Engineer: The target is a bacterial BolA family transcriptional regulator: MAMTIEEIEQFIITAVPDAKIEVTDMGGDGEHYSAVVTAASFKGLSRLAQHRLVYDAFGGRMGEELHALKLTTRIAE
The starting antibody Fv is: VH: EVQLQESGPSLVKPSQTLSLTCSVTGDSITNSRLSWIRKFPGNKLEYMGYIARSGKTFYHPSLKSRISITRDTSKNQHYLQLSSVTTEDTATYYCANRNFDYWGEGTLVTVSA VL: DIVLTQSPATLSVTPGDSVSLSCRASQSVDFFLHWYQQKSHESPRLLIKYAETLESGIPSRFSGSGSGTDFTLSINSVETEDFGMYFCQQILENPSTFGGGTKLEIK

The two are predicted to dock like this:
């Protein structure tokens, strides 16, 4: 089962509770998503560490329920 | 266990339409996307496109005017059609599942007059 | 399209050597990179998914590392069955793209 936008948002917010999240289904196919994640808890983390924090939210579901997620992270003020 | 197998003609004349079938066993094709990939002489791999679980398709931009990927869920089969072929379409054609952990055996298609 | 550049094109080794194969992307693909082995007359075999996750059934002498634009496939103590072609693939953006391959051959 491919994840819905709502499911993707829920996994991210569980891992980054202070996040503001915007998810787009690129091309409308349920296979390739884009997410913009803004959180204060990203302060002091490298871009790689910010991305790892978000991707780790999906655990073993990457490759199962979620095929691809293009990620943009931003530090909240 | 999931198995994929490509079938179709091994020789196609220029300007004709290449038509291939990917038969899937051990899983329903409505559960996952299926991709078509080809390998040219010289070991270059090209991702041709896919049909998603939703039934929506993506086609490589260079092929978009000539390619069609469809499916028949009652037969658990996917189909590739490539129109107006030239000798540059000579390749081994593969189908692969969503996770790319299962690939068909591949079928060599030669385009020759 | 995202271009993947693999190096070296050919790598000649003796069984027992440890090797590293490089894949570089023209723009970041984060962790959305797969590695494959393909022997003569066989289909590609998935080795490593999402940059570093070993596919079930693949020997532990294979490992992957890297993120963003620079990725490495490592083979610790090459065995005779390891000779063949190796490809990387990015799956982040359509069209998905493959590298040109590295041929691993016996010295």
């Amino acid at each position: 089962m491919a994840m819905t936008i709502e499911e993707i948002e829920q996994f991210i917010i569980t891992a980054v509770p202070d996040a503001k999240i915007e998810v787009t289904d690129m091309g409308g196919d349920g296979e390739h998503y884009s997410a913009v994640v803004t959180a204060a808890s990203f302060k002091g983390l490298s871009r790689l560490a910010q991305h790892r924090l978000v991707y780790d939210a999906f655990g073993g579901r990457m490759g199962e329920e979620l095929h691809a997620l293009k990620l943009t992270t931003r530090i909240a003020e | 266990e999931v198995q994929l197998q490509e079938s179709g003609p091994s020789l196609v004349k220029p300007s004709q339409t290449l038509s291939l079938t990917c038969s899937v066993t051990g899983d329903s094709i409505t559960n996952s996307r299926l991709s078509w990939i080809r390998k040219f002489p010289g070991n270059k791999l090209e991702y041709m496109g896919y049909i998603a679980r939703s039934g929506k398709t993506f086609y490589h931009p260079s092929l978009k005017s000539r390619i069609s990927i469809t499916r028949d869920t009652s037969k658990n089969q996917h189909y590739l059609q490539l129109s107006s072929v030239t000798t540059e379409d000579t390749a081994t054609y593969y189908c692969a599942n969503r996770n790319f952990d299962y690939w068909g055996e591949g079928t060599l298609v030669t385009v020759s007059a | 399209d995202i271009v993947l550049t693999q190096s070296p094109a050919t790598l000649s080794v003796t069984p027992g050597d440890s090797v590293s194969l490089s894949c570089r992307a023209s723009q970041s693909v984060d962790f959305f990179l797969h590695w494959y082995q393909q022997k003569s007359h066989e289909s590609p075999r998935l080795l490593i998914k999402y940059a570093e996750t070993l596919e079930s059934g693949i020997p532990s002498r294979f490992s992957g590392s890297g993120s963003g634009t620079d990725f490495t496939l490592s083979i610790n103590s090459v065995e005779t069955e390891d000779f063949g072609m190796y490809f990387c693939q990015q799956i982040l953006e359509n069209p998905s793209t493959f590298g040109g391959g590295t041929k691993l051959e016996i010295k």
Where do they meet?

Analyst: VL faces the target's helix at H51, R52 and Y55 and the stretch from M62 to K70, while VH mainly faces G28 to H32. Numbering is sequential along each chain, and residues without VH or VL belong to the target. All structures and outcomes here come from computation, not experiment.

Engineer: VL F31 rests on Y55, and VL L92 on K70. With VL F31W and VL L92F, how would the binder fare?

Analyst: Likely far worse than the start. No reliable bound structure emerges. Both swaps add bulk, so crowding is plausible, but neither can be singled out.

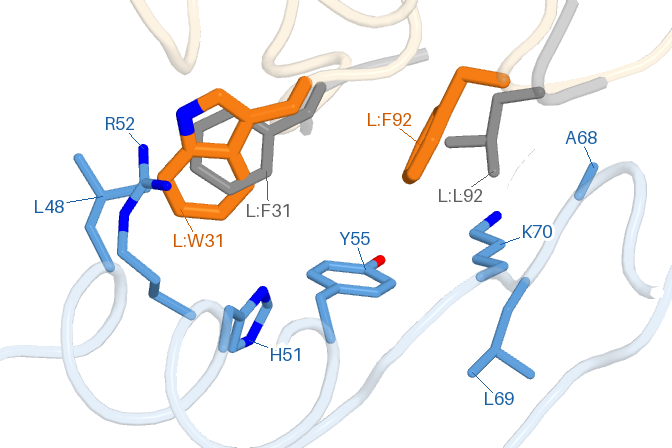
VL F31W and VL L92F near Y55 and K70, with old side chains gray, new ones orange and target residues blue. These views use one predicted model apiece and draw its polar contacts as dashes; a bond that most other predictions lack is treated as absent in the text.

Engineer: VL D30 hydrogen-bonds to H51 and Y55, and VL F31 touches Y55. Would VL D30F with VL F31M bind more strongly or weakly?

Analyst: More strongly, the model predicts, making this the incumbent. VL F30 lies against H51, Y55, K70 and L71, while VL M31 keeps Y55. Covering that largely nonpolar patch may outweigh the lost hydrogen bonds, though the swaps share the credit.

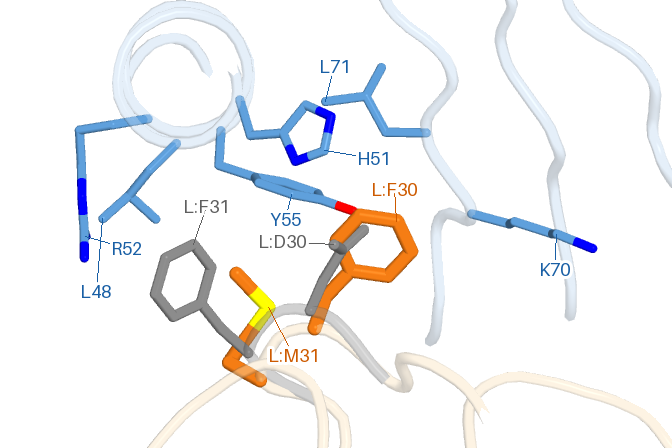
VL D30F and VL F31M beside H51, Y55, K70 and L71.

Engineer: VL I91 touches H67, its backbone bonding to H32, and VL N94 grazes H32. Do VL I91Y and VL N94S leave binding unchanged?

Analyst: No, predicted binding falls sharply, and the complex cannot be placed with confidence. Tyrosine may be too large beside H67, but there are no contacts to check.

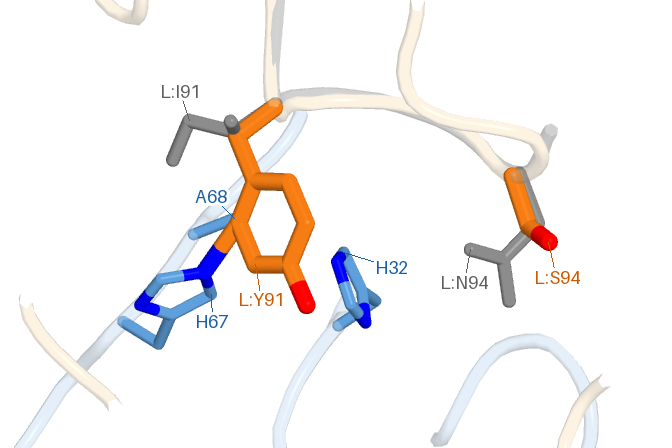
VL I91Y and VL N94S near H32, H67 and A68.

Engineer: VL Y50 covers M62 and G63 and bonds to H67's backbone; VL L92 meets K70. How would VL Y50A with VL L92I compare?

Analyst: Likely far better than the incumbent, so both carry forward. VL A50 keeps only M62, VL I92 reaches A68, L69 and K70, and VH R98 gains contacts with A2, E31 and E65's backbone. Removing the ring may let the target's loop settle differently, or isoleucine may simply fit better.

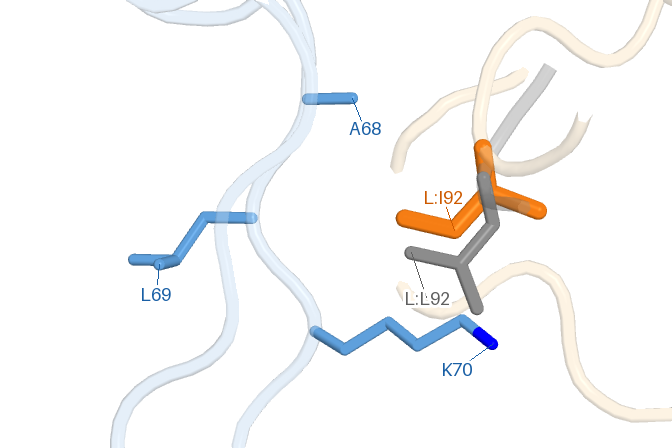
VL L92I beside A68, L69 and K70.

Engineer: VH R53 has no consistent contact, and VL A50 touches M62. Stronger or weaker with VH R53F and VL A50S?

Analyst: Much weaker, by prediction. VL S50 adds hydrogen bonds to the backbone of M62 and G63, and VH F53 finds no steady partner. The contacts don't explain the drop.

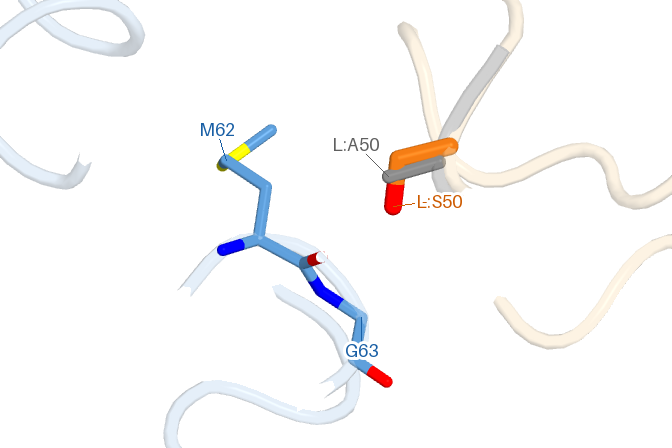
VL A50S beside M62 and G63.

Engineer: VH N99 touches E64, and VL F32 nestles among Y55, M62, G63 and H67 to L69. Does binding hold with VH N99S and VL F32I?

Analyst: No, it is expected to drop steeply. VL I32 retains just M62 and A68, and VH S99 only brushes G63 and E64. Isoleucine probably underfills the space the ring occupies.

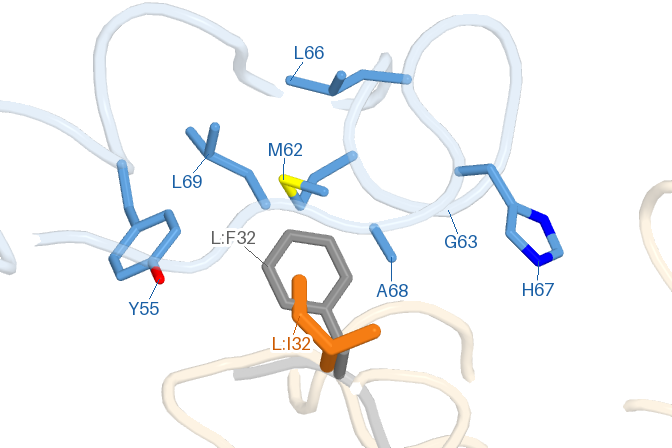
VL F32I among Y55, M62, G63, H67, A68 and L69.

Engineer: VL F30 covers H51, Y55, K70 and L71; VL N94 skims D29 and H32. How would VL F30S with VL N94R fare?

Analyst: Likely far worse. VL R94 gains a salt bridge to D29 and a bond to M26's backbone, but VL S30 holds only Y55, with a hydrogen bond. The polar gains apparently cannot replace the ring's coverage.

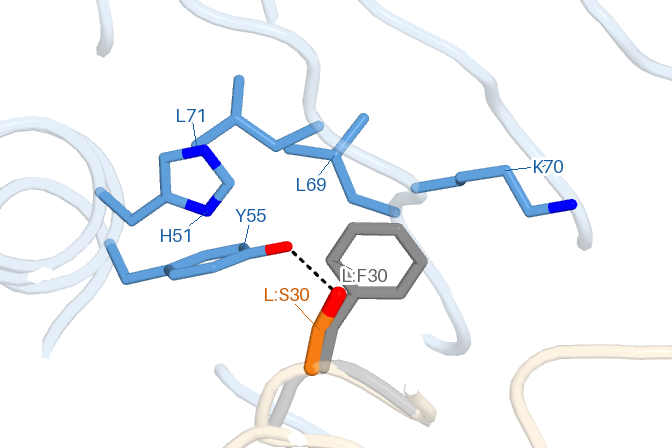
VL F30S near H51, Y55, K70 and L71.

Engineer: Neither VH S32 nor VH A52 touches the target steadily. Stronger or weaker with VH S32D and VH A52V?

Analyst: Stronger in the prediction, and this becomes the incumbent. VH V52 reaches D29 and E31, VH R33 regains its salt bridge to E31, and VH F100 meets H67. VH D32 sits near the like-charged E31, ordinarily a penalty, so valine's added packing is the easier explanation, though it isn't isolated.

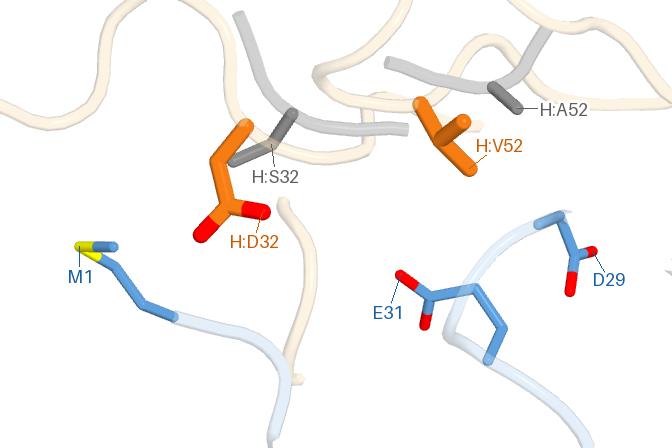
VH A52V and VH S32D near M1, D29 and E31.

Engineer: VL F30 has its usual patch, and framework residue VL K49 forms a salt bridge with E64. Do VL F30M and VL K49R leave binding unchanged?

Analyst: No, computed binding goes far down. VL R49 keeps the bridge and adds bonds to the G60 and M62 backbone. However, VL M30 misses K70, and VH V52 and VH F100 lose their contacts. Methionine may lack the flat face this patch suits, or arginine may shift the fit.

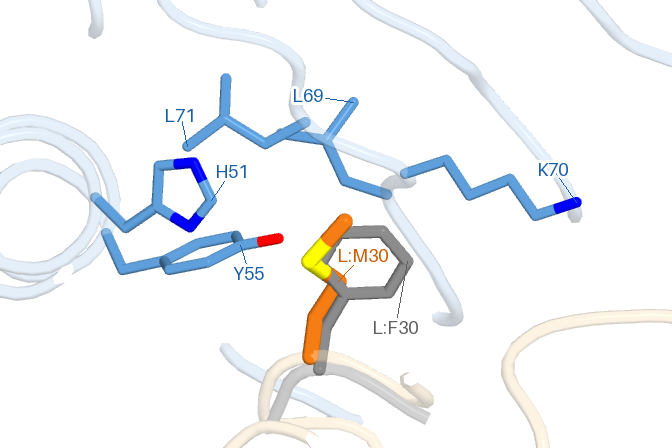
VL F30M beside H51, Y55, K70 and L71.

Engineer: VL A50 touches M62, and VL I91 touches H67. How would VL A50D with VL I91L compare?

Analyst: Likely worse. VL L91 keeps H67 and bonds to H32 through its backbone, while VL D50 trades M62 for a bond to G63's backbone. A charge beside methionine, with the acidic E64 nearby, may be costly.

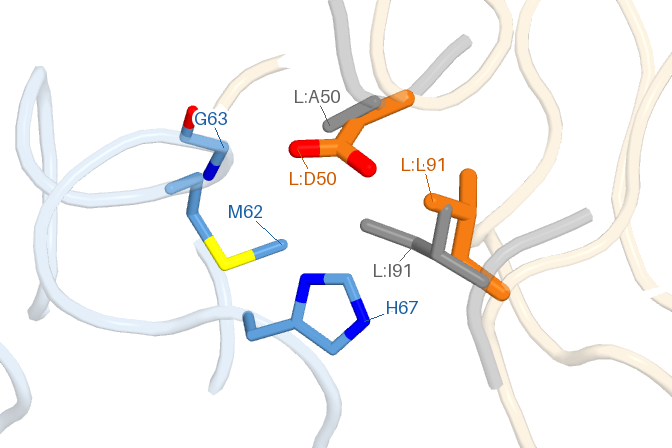
VL I91L and VL A50D beside M62, G63 and H67.

Engineer: VH D32 lies near E31, and VL I92 rests on K70. Stronger or weaker with VH D32G and VL I92L?

Analyst: Predicted weaker. VL L92 still meets K70, and VH G32 removes the charge repulsion, yet VH V52 and VH F100 lose contact. Glycine may loosen its loop, or leucine may seat less well.

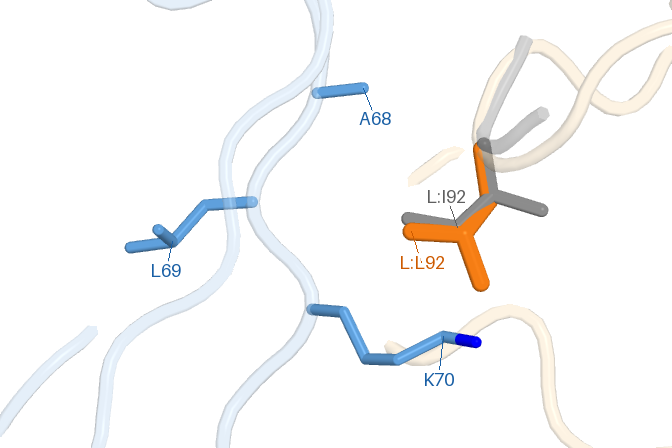
VL I92L beside A68, L69 and K70.

Engineer: VH K56 bonds to G28's backbone, and VL F30 spans H51, Y55, K70 and L71. Does binding hold with VH K56S and VL F30L?

Analyst: No, modelled binding declines heavily. VH S56 loses the bond and merely grazes D29, while VL L30 lets go of H51. Both side chains probably reach too little of the target.

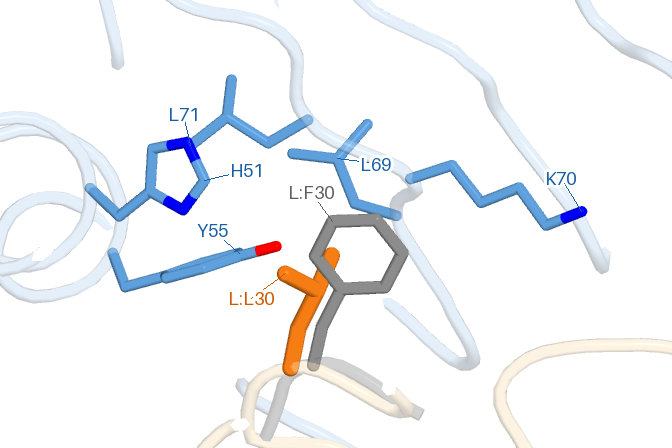
VL F30L near H51, Y55, K70 and L71.

Engineer: VL F32 sits between Y55 and the M62 to L69 stretch, and VL A50 touches M62. How would VL F32L with VL A50I fare?

Analyst: Likely far worse. VL I50 adds G63, but VL L32 keeps only A68 and L69. Extra bulk at VL 50 seemingly cannot make up for the ring, and may itself displace the loop.

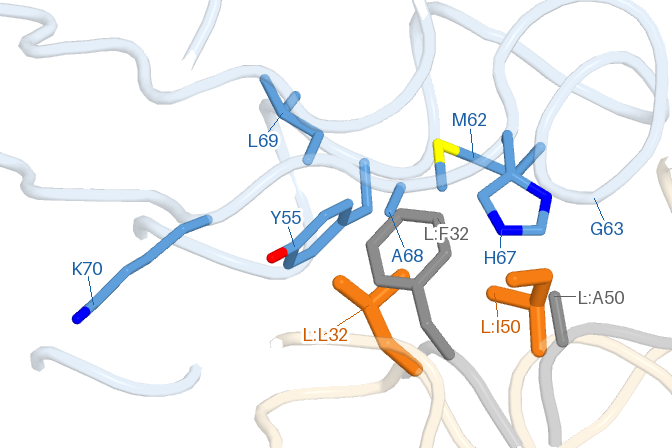
VL F32L and VL A50I near Y55, M62, G63, A68 and L69.

Engineer: VL F30 and VL F32 share Y55, the former extending to L71 and the latter to M62. Stronger or weaker with VL F30M and VL F32V?

Analyst: Expected to be much weaker. VL M30 again misses K70, and VL V32 touches A68 alone. Losing both rings probably leaves this surface poorly covered.

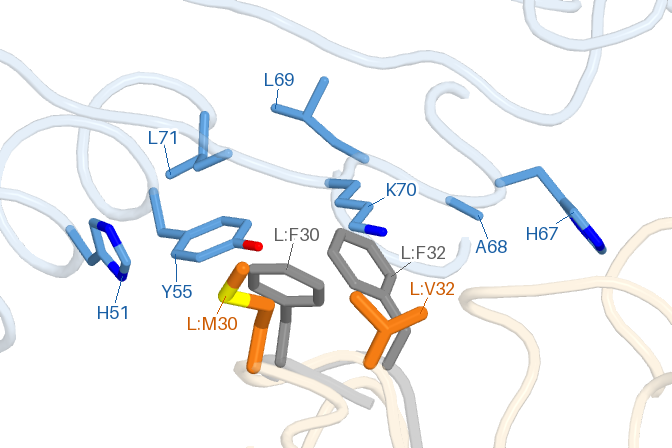
VL F32V and VL F30M near H51, Y55, A68, K70 and L71.

Engineer: VH D32 neighbours E31, and VL F32 contacts Y55, M62, G63 and H67 to L69. Do VH D32Y and VL F32L leave binding unchanged?

Analyst: No, the prediction is far lower. VH Y32 finds no lasting contact, and VL L32 loses G63, H67 and L69. VH V52's packing and the VH R33 bridge to E31 also vanish, so either swap could be responsible.

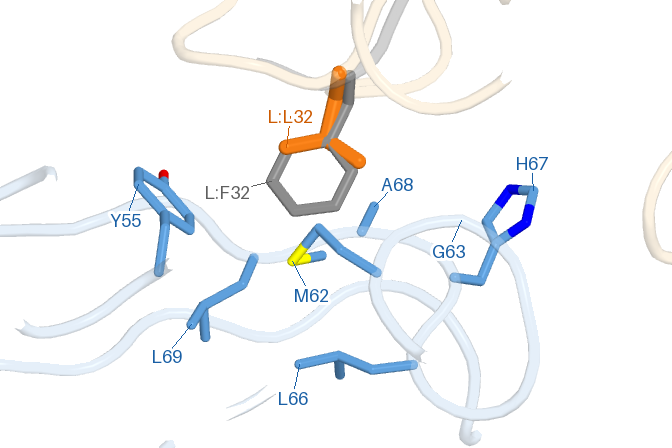
VL F32L among Y55, M62, G63, H67, A68 and L69.

Engineer: Which design comes out best?

Analyst: The incumbent from trial 8, carrying VL D30F, VL F31M, VL Y50A, VL L92I, VH S32D and VH A52V. Its interface is modelled with confidence, and it is predicted to bind far better than the start: VH: EVQLQESGPSLVKPSQTLSLTCSVTGDSITNDRLSWIRKFPGNKLEYMGYIVRSGKTFYHPSLKSRISITRDTSKNQHYLQLSSVTTEDTATYYCANRNFDYWGEGTLVTVSA VL: DIVLTQSPATLSVTPGDSVSLSCRASQSVFMFLHWYQQKSHESPRLLIKAAETLESGIPSRFSGSGSGTDFTLSINSVETEDFGMYFCQQIIENPSTFGGGTKLEIK

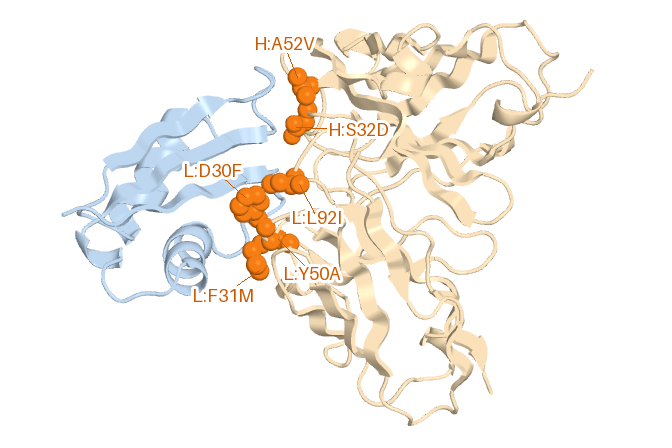
The whole final complex, with the target pale blue, the binder pale orange and side chains differing from the start as orange spheres.

Engineer: What does this target want from a binder?

Analyst: Every trial pairs its swaps, so single positions are inferences. The predictions favor phenylalanine at VL 30, over H51, Y55, K70 and L71, and at VL 32, between Y55 and the M62 to L69 stretch. Around those rings they favor methionine at VL 31, a small nonpolar residue at VL 50 beside M62, isoleucine at VL 91 and VL 92 against H67 and K70, and valine at VH 52.

The best design also keeps its salt bridges: VH R33 and VH R98 to E31, VL K49 to E64, VL E52 to R52 and VL E93 to K70. The predictions disfavor smaller or aliphatic replacements for either ring, bulk or polarity at VL 50, larger aromatics at VL 31, VL 91 and VL 92, and giving up broad packing for extra hydrogen bonds.